The target is the N-terminal asparagine amidase listed under Pseudopodoces humilis, with Lepeophtheirus salmonis given as its source.

Target sequence, possibly a single domain: MVLLVNGTLIESVTDPEDLLRSYSRFRDHVQDFLSQKEHKVVECDGCIFVSQNEFAVTRNSTYEKHKIRYLGSDYATTCVIFVAFSDEKIGLAHLDSGDTSALRSLINKIGSSSLTIDIVGGFLDTRDTSKQILCTILNGLIQFPESFHLRTPCFGEFNTLIKKGIPWPKVYGVAIDIQSREIFPANFIFAGPGKF

Starting minibinder sequence: GFYWEPWLKNPQDPASRREMVAAIRRVLAALLRGSGVDVDELVRQLLERQGPIPKAPEVRVILDFDKDDDGRVERALLRIVPADAPDEDDQ

Predicted structure:
Amino acid sequence: MVLLVNGTLIESVTDPEDLLRSYSRFRDHVQDFLSQKEHKVVECDGCIFVSQNEFAVTRNSTYEKHKIRYLGSDYATTCVIFVAFSDEKIGLAHLDSGDTSALRSLINKIGSSSLTIDIVGGFLDTRDTSKQILCTILNGLIQFPESFHLRTPCFGEFNTLIKKGIPWPKVYGVAIDIQSREIFPANFIFAGPGKF
Amino acid sequence: GFYWEPWLKNPQDPASRREMVAAIRRVLAALLRGSGVDVDELVRQLLERQGPIPKAPEVRVILDFDKDDDGRVERALLRIVPADAPDEDDQ
């Protein structure tokens, strides 16, 4: 069940862009999010990078126990970076399809009845690939028994540039500081062979 | 603790298996930075303990990891199960 900032229930989503148009607060919030300068995130500072078709869940205390400061992902063109916060845990998934099974597993591993959601990625591609992925995610959340508060719907038009009449994705990284629980645009710096 | 779960299509394909091993190594290297643990040896031991990869079109690779307050590894569990396998609470 997806709850908006004012507690309005969303019963279905057929076009994610209609959701953005219906609630002007989302546009302002996303623009504030995107106005931040990209933070440099260096691998040696303790970062778990979540690749396509992966998810990770960590507790707030992971920084102190595991020397991991950041959880993040990048390279979302038609894919979607899905972030969920409970009071104690942070989960991040990089989703490339309309299969909600990985999403269900992520939410189960967090294990909270109430979650705050940030969605980053997907552009207005000509094949509607991102639209289909986003609809599946959002309608999946509606069918799930938990309560979801959609905070940052940074998708679609916000990630689309028009170059000579052709839609082109804005490509940028996203990271979460595990201690502060802030989410921000990020520039990931890798030292070694694991760059993707 | 820390929990990580990639979903991997065509797990019997050699390229997919190499990607899986590289991803496991990447995450364990980050978790064990500065600990002196031989990450390559740990990955080999965890995969050997898991045994054969299931013959399914897609699998979940599950890493469940924790350290104690002294920074020693308390739990490092690797499981590879069919993507449609139910979640388990068993130890």

Every structure and outcome here is a computed prediction, with nothing measured in the lab.

## Ala23 to Asp

With Ala23 to Asp installed, the binder is predicted to be inferior to the starting design. Ala23, on the binder's first helix, only grazes target Glu54, and the variant has no reliable bound pose. Placing one carboxylate beside another probably causes repulsion, so alanine stays.

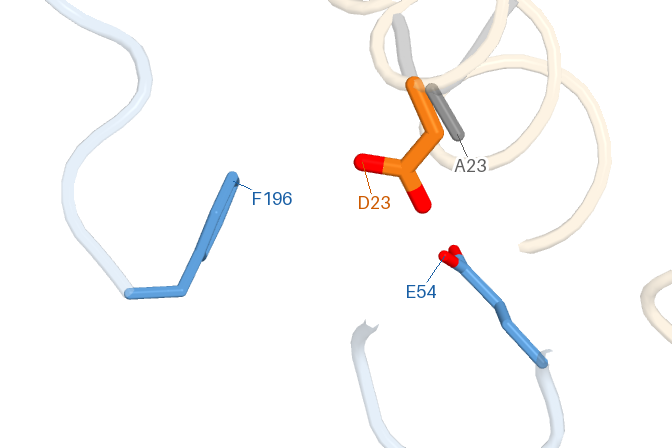
Ala23 to Asp, overlaid on the earlier pose near target Glu54 and Phe196, with the old side chain gray, the new one orange and target residues blue. Here and below, any dashes link polar atoms that lie close in one sampled model; the discussion ignores those that don't recur across predictions.

## Trp7 to His

Should the binder carry Trp7 to His, its affinity is expected to fall below that of the start. Trp7, on the first strand, makes a backbone hydrogen bond with target Asn53 and rests against Ser101 and Ala102 on a target helix. The variant cannot be placed with confidence; perhaps histidine is too short to reach that helix.

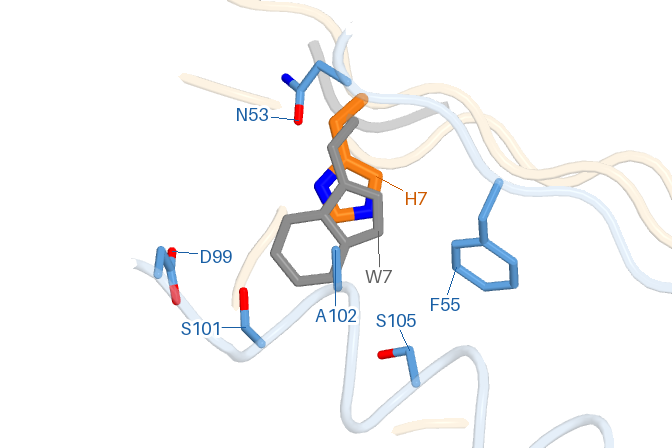
Trp7 to His, with target Asn53, Ser101 and Ala102 among its neighbours.

## Leu31 to Gln

Consider Leu31 to Gln, which is predicted to hurt binding relative to the start. From the binder's helix, Leu31 leans on target Ile48 and His66. No dependable pose emerges with glutamine, whose polar amide is presumably a poor partner for the hydrocarbon of Ile48. Leucine is retained.

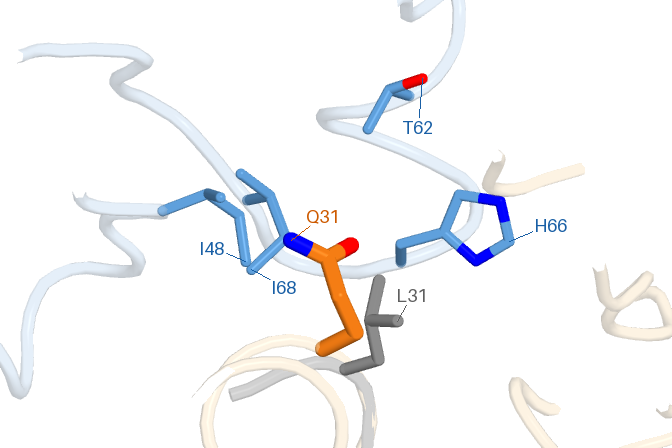
Leu31 to Gln, overlaid on the earlier pose beside target Ile48, Thr62, His66 and Ile68.

## Arg33 to Ala and Lys67 to Ala

The variant combining Arg33 to Ala and Lys67 to Ala is expected to bind less avidly than the start, still the best design so far. Binder Arg33, in a loop, brushes target Glu43 and Cys44, while binder Lys67, on the second strand, lies against target His66. Trimming both leaves the pose uncertain, and the cost cannot be assigned to either alone.

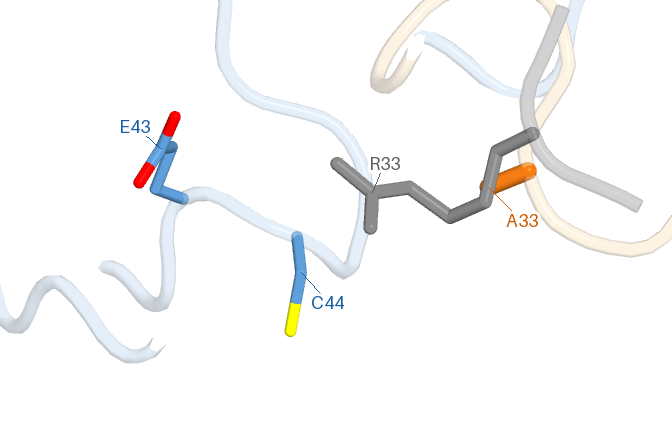
Arg33 to Ala beside target Glu43 and Cys44.

## Trp7 to Arg and Asp64 to Tyr

Together, Trp7 to Arg and Asp64 to Tyr appear beneficial to predicted binding, and this variant becomes the best design so far. Arg7 keeps the backbone pairing with target Asn53 and the contact with Ala102, while adding hydrogen bonds to target Asn53, Ser101 and Ser105. Binder Asp87 also bonds to Ser105.

On the second strand, Tyr64 gives up the aspartate's salt bridge to target Lys109 and finds no lasting partner. A long hydrogen-bond donor plausibly suits the serines near position 7, but neither mutation is tested alone, so the credit belongs to the pair.

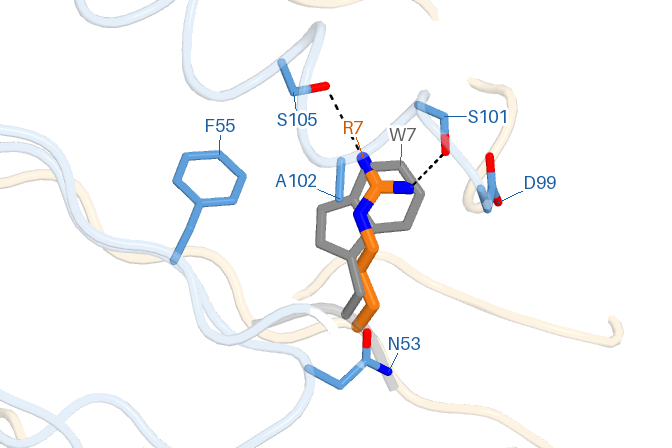
Trp7 to Arg, with target residues including Asn53, Ser101, Ala102 and Ser105.

## Ile62 to Lys

With Ile62 to Lys installed, the binder is predicted to be far superior to the best design so far, and the mutation is carried forward. Neither residue at this second-strand position makes steady contact with the target, so direct contacts do not explain the gain.

Elsewhere, binder Gly1 now pairs with the backbone of target Arg59, and binder Arg60 and Tyr64 hydrogen-bond to target Ser105 and Lys109, respectively. Binder Arg7 loses its bond to Ser105 and its extra bond to Asn53. The lysine may act indirectly, by altering how the strands sit.

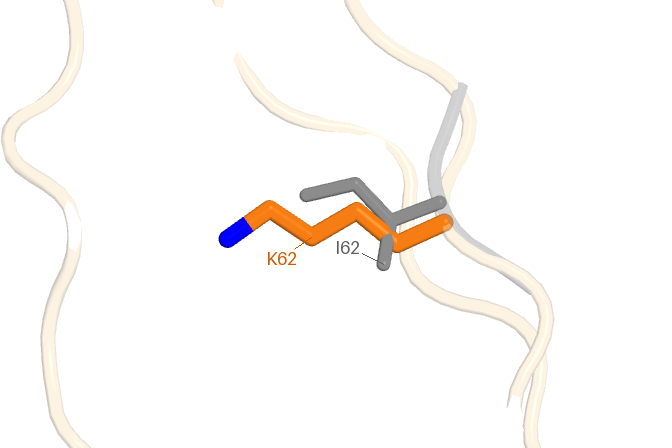
Ile62 to Lys, with no target residue near enough to draw.

## Phe2 to Ile

Should the binder carry Phe2 to Ile, its affinity is predicted to drop below that of the best design so far. Phe2, on the first strand, nestles against target Ile48, Ala56 and Thr58; isoleucine touches target Thr62 and His66 instead. Binder Phe65 also meets His66, while Tyr64 loses its bond to target Lys109. The smaller, branched side chain seems unable to cover the patch that the ring occupies.

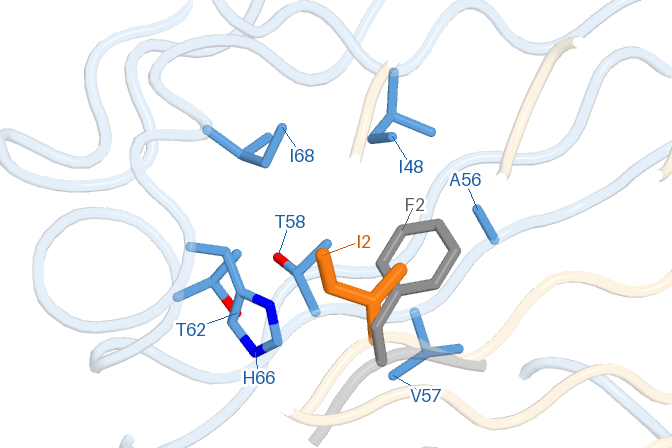
Phe2 to Ile among target residues including Ile48, Ala56, Thr58, Thr62 and His66.

## Phe2 to Trp

Now take Phe2 to Trp, which hurts predicted binding badly. The indole retains target Ile48 and Thr58 and reaches His66, Ile68 and Ile178, but leaves Ala56. Binder Gly1 loses its pairing with target Arg59, and binder Arg26 loses both its hydrogen bond to the target Phe49 backbone and its salt bridge to Glu54. The bulkier ring may make its new contacts by pushing the binder out of position. Phenylalanine stays.

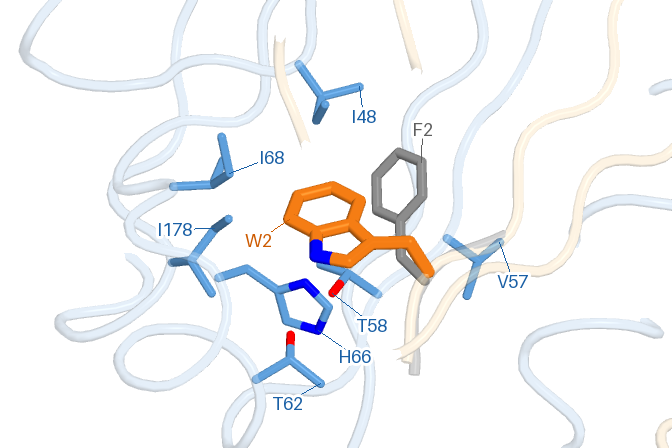
Phe2 to Trp, with target Ile48, Thr58, His66, Ile68 and Ile178 nearby.

## Asp66 to Ile

The Asp66 to Ile variant is predicted to bind far less avidly than the best design so far. Asp66, on the binder's second strand, has no persistent target contact, yet the variant finds no convincing pose. Lost contacts cannot account for this. A hydrophobic side chain may suit the local fold or its polar surroundings poorly.

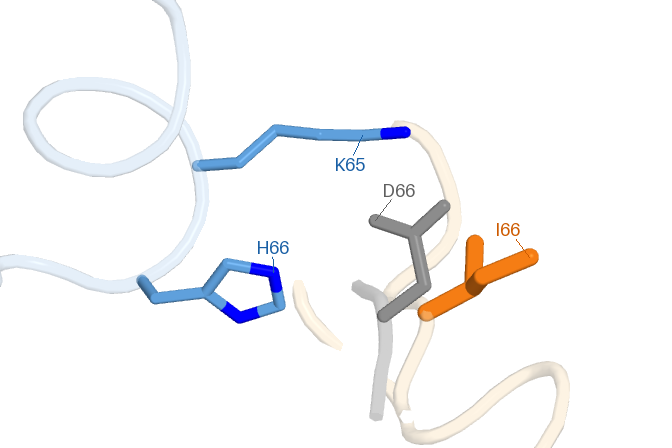
Asp66 to Ile near target Lys65 and His66.

## Phe65 to Leu

Phe65 to Leu appears detrimental to computed binding and is not kept. In the best design so far, this second-strand phenylalanine has no stable target contact, whereas leucine lies against target His66. Binder Leu31 also engages His66, and binder Lys67 gains a backbone hydrogen bond to target Lys65. However, binder Arg7 comes away from target Ala102, and Arg26 from target Phe49 and Glu54. The new contacts apparently do not repay those losses.

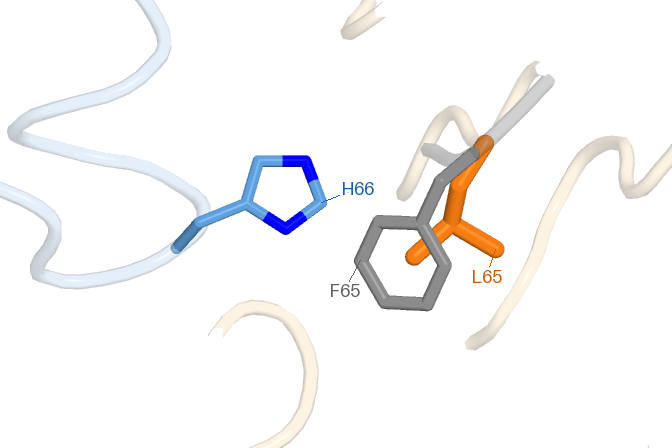
Phe65 to Leu beside target His66.

## Glu5 to Arg and Asp87 to Tyr

With Glu5 to Arg and Asp87 to Tyr installed, the binder is expected to be far inferior to the best design so far. Glu5, on the first strand, lies against target Phe55 and pairs with its backbone, while Asp87, in a loop, hydrogen-bonds to target Asn108. The variant has no trustworthy pose. Either the charge reversal or the replacement of a small acceptor by a large ring could be responsible, or both.

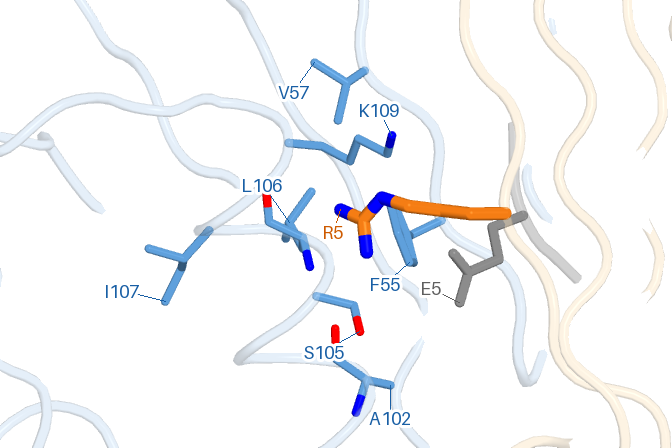
Glu5 to Arg, overlaid on the earlier pose near target Phe55, Val57, Ser105 and Lys109.

## Asp66 to Asn

Should the binder carry Asp66 to Asn, its predicted affinity holds steady, and the best design so far is unchanged. Where aspartate has no steady partner, asparagine skims target Lys65 and His66, and binder Phe65 settles against His66. Asparagine keeps the size and polarity of aspartate, which suggests that the negative charge is dispensable in this design.

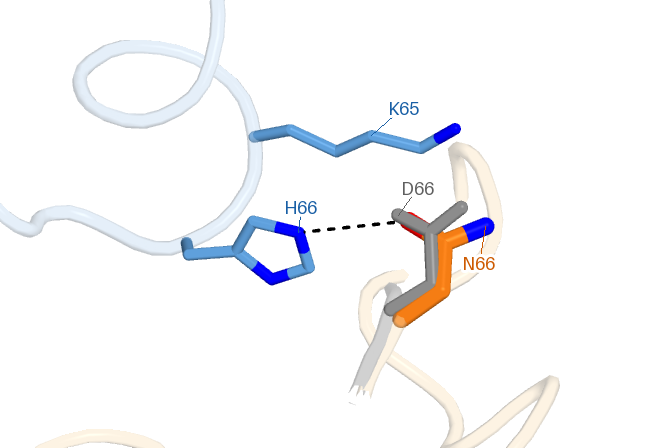
Asp66 to Asn next to target Lys65 and His66.

## Asp66 to Leu

Let's turn to Asp66 to Leu. It is predicted to hurt binding severely, so aspartate remains. Again there is no firm target contact to lose, and no reliable pose results. With isoleucine and leucine both costly and asparagine tolerated, the position seems to need a small polar residue, although the contacts do not show why.

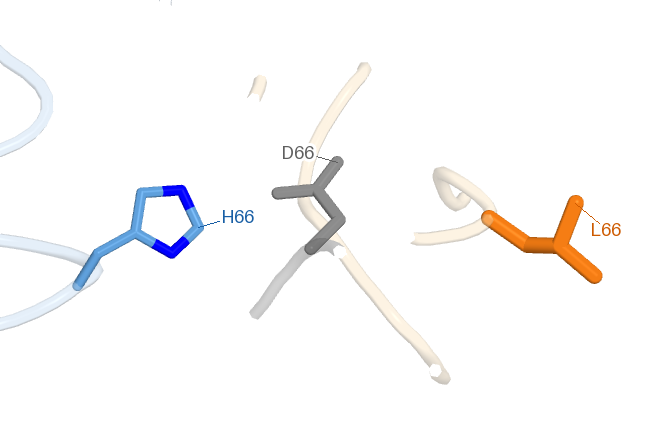
Asp66 to Leu, overlaid on the earlier pose beside target His66.

## Tyr3 to Phe and Arg7 to Lys

The variant with Tyr3 to Phe and Arg7 to Lys is expected to bind far less avidly than the best design so far. On the first strand, Phe3 preserves the tyrosine's contacts with target Phe55 and Lys109 and its backbone pairing with Val57. Lys7 still pairs with target Asn53, but trades Ser101 and Ala102 for a salt bridge to target Asp99.

Binder Arg26 also lets go of target Phe49, Glu54 and Phe196, while binder residues 65 to 67 gain contacts with target Lys65 and His66. The local change is greater at position 7, but a role for the missing tyrosine hydroxyl cannot be excluded.

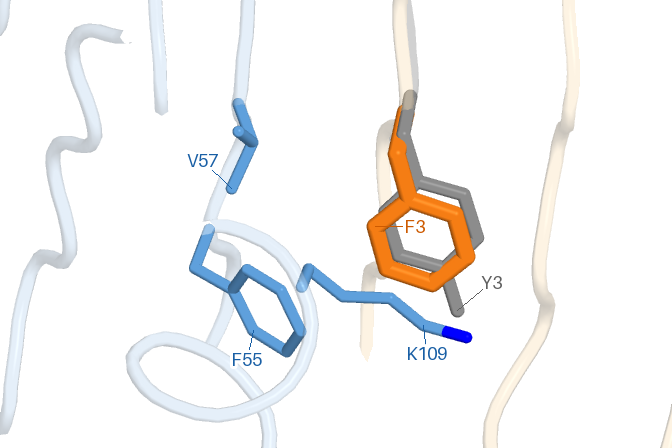
Tyr3 to Phe with target Phe55, Val57 and Lys109.

## Arg26 to Val

Arg26 to Val appears highly detrimental to predicted binding, and arginine is kept. From the binder's helix, Arg26 hydrogen-bonds to the backbone of target Phe49, forms a salt bridge with Glu54 and touches Phe196. Valine, short and nonpolar, holds only Phe196. This single mutation is the most direct evidence that those polar contacts matter, and it fits their loss in several earlier variants that fare poorly.

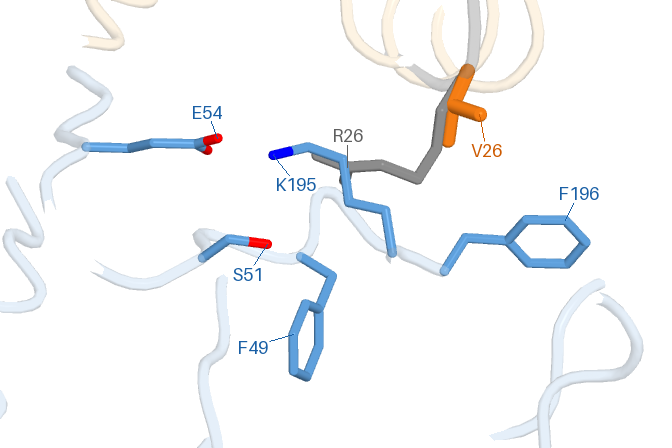
Arg26 to Val among target Phe49, Ser51, Glu54, Lys195 and Phe196.

## Phe2 to Tyr and Asp68 to Glu

With Phe2 to Tyr and Asp68 to Glu installed, the binder is predicted to be far inferior to the best design so far. Binder Phe2 covers target Ile48, Ala56 and Thr58, while binder Asp68, in a loop, just reaches target Lys65. With both changed, the bound position becomes uncertain. A hydroxyl may fit poorly in the largely nonpolar patch at position 2, but the longer acid at position 68 could also contribute.

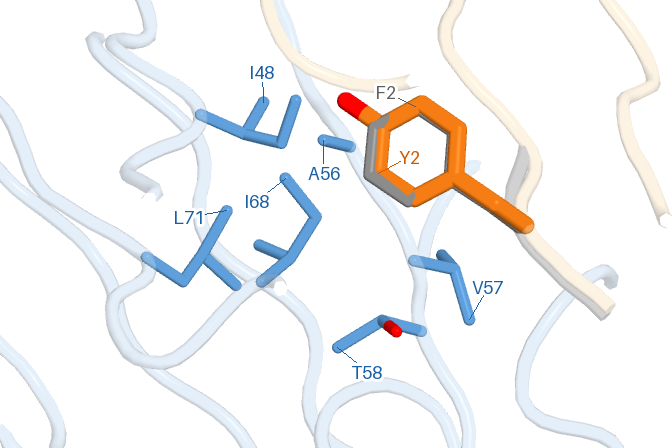
Phe2 to Tyr among target residues including Ile48, Ala56, Thr58, Ile68 and Leu71.

## Pro6 to Arg

Should the binder carry Pro6 to Arg, its predicted affinity rises sharply, and this variant becomes the best design so far. Pro6, on the first strand, rests against target Glu54; arginine keeps that contact and adds a salt bridge. On the second strand, binder Phe65 meets target His66, while binder Asp66 and Lys67 engage target Lys65 through a salt bridge and a backbone hydrogen bond, respectively.

The extra positive charge beside Glu54 is a likely contributor. Removing proline's backbone constraint may also let the strand lie more comfortably.

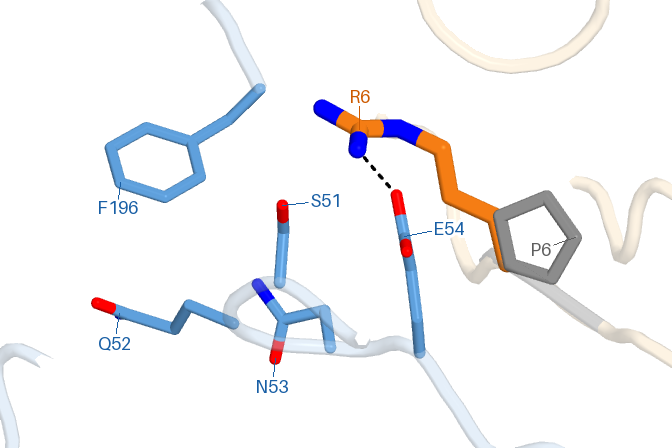
Pro6 to Arg near target Ser51, Gln52, Asn53, Glu54 and Phe196.

## Gly1 to Glu

Consider Gly1 to Glu. It leaves predicted binding about level with the best design so far, so glycine stays. At the binder's N-terminus, Gly1 now only brushes target Val57, Thr58, Arg59 and Thr62. Glutamate lies against target Arg59, pairs with its backbone, and forms salt bridges with it and target Lys89. These contacts bring no clear gain, perhaps because ordering a flexible chain end and stripping water from the charges cost as much as they return.

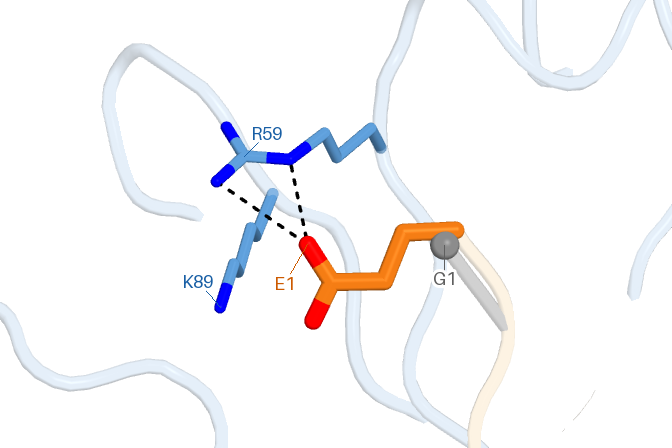
Gly1 to Glu beside target Arg59 and Lys89.

## The final design

The best design overall carries Pro6 to Arg, Trp7 to Arg, Ile62 to Lys and Asp64 to Tyr. It is predicted to bind far better than the start, with a confidently modelled interface.

Final sequence: GFYWERRLKNPQDPASRREMVAAIRRVLAALLRGSGVDVDELVRQLLERQGPIPKAPEVRVKLYFDKDDDGRVERALLRIVPADAPDEDDQ

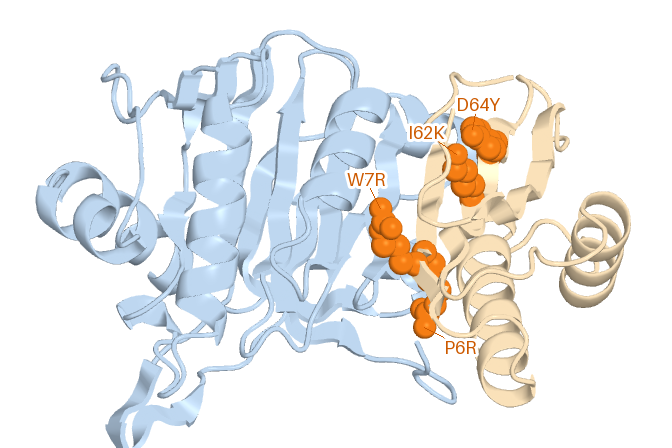
The whole final complex, with the target pale blue, the binder pale orange and the side chains that differ from the start as orange spheres.

## What this target wants

The predictions favor a binder strand whose positions 3, 5 and 7 pair with the backbone of target Val57, Phe55 and Asn53. They favor phenylalanine at binder position 2, against target Ile48 and Ala56, and a nonpolar leucine at position 31, also on Ile48. Target Glu54 is best served by arginines at binder positions 6 and 26, alongside a hydrogen bond from binder Trp4. Arginine at position 7 reaches target Ser101, though its benefit is seen only together with binder Tyr64. On the binder's second strand, lysine is preferred at position 62, despite having no direct partner, and a small polar residue at position 66, near target Lys65 and His66.

The predictions disfavor a smaller or bulkier side chain at binder position 2, an acid at position 23, a polar amide at position 31 and hydrophobic residues at position 66. Above all, they favor keeping binder Arg26 on target Phe49 and Glu54: every variant seen to lose those contacts fares worse, whatever it gains elsewhere.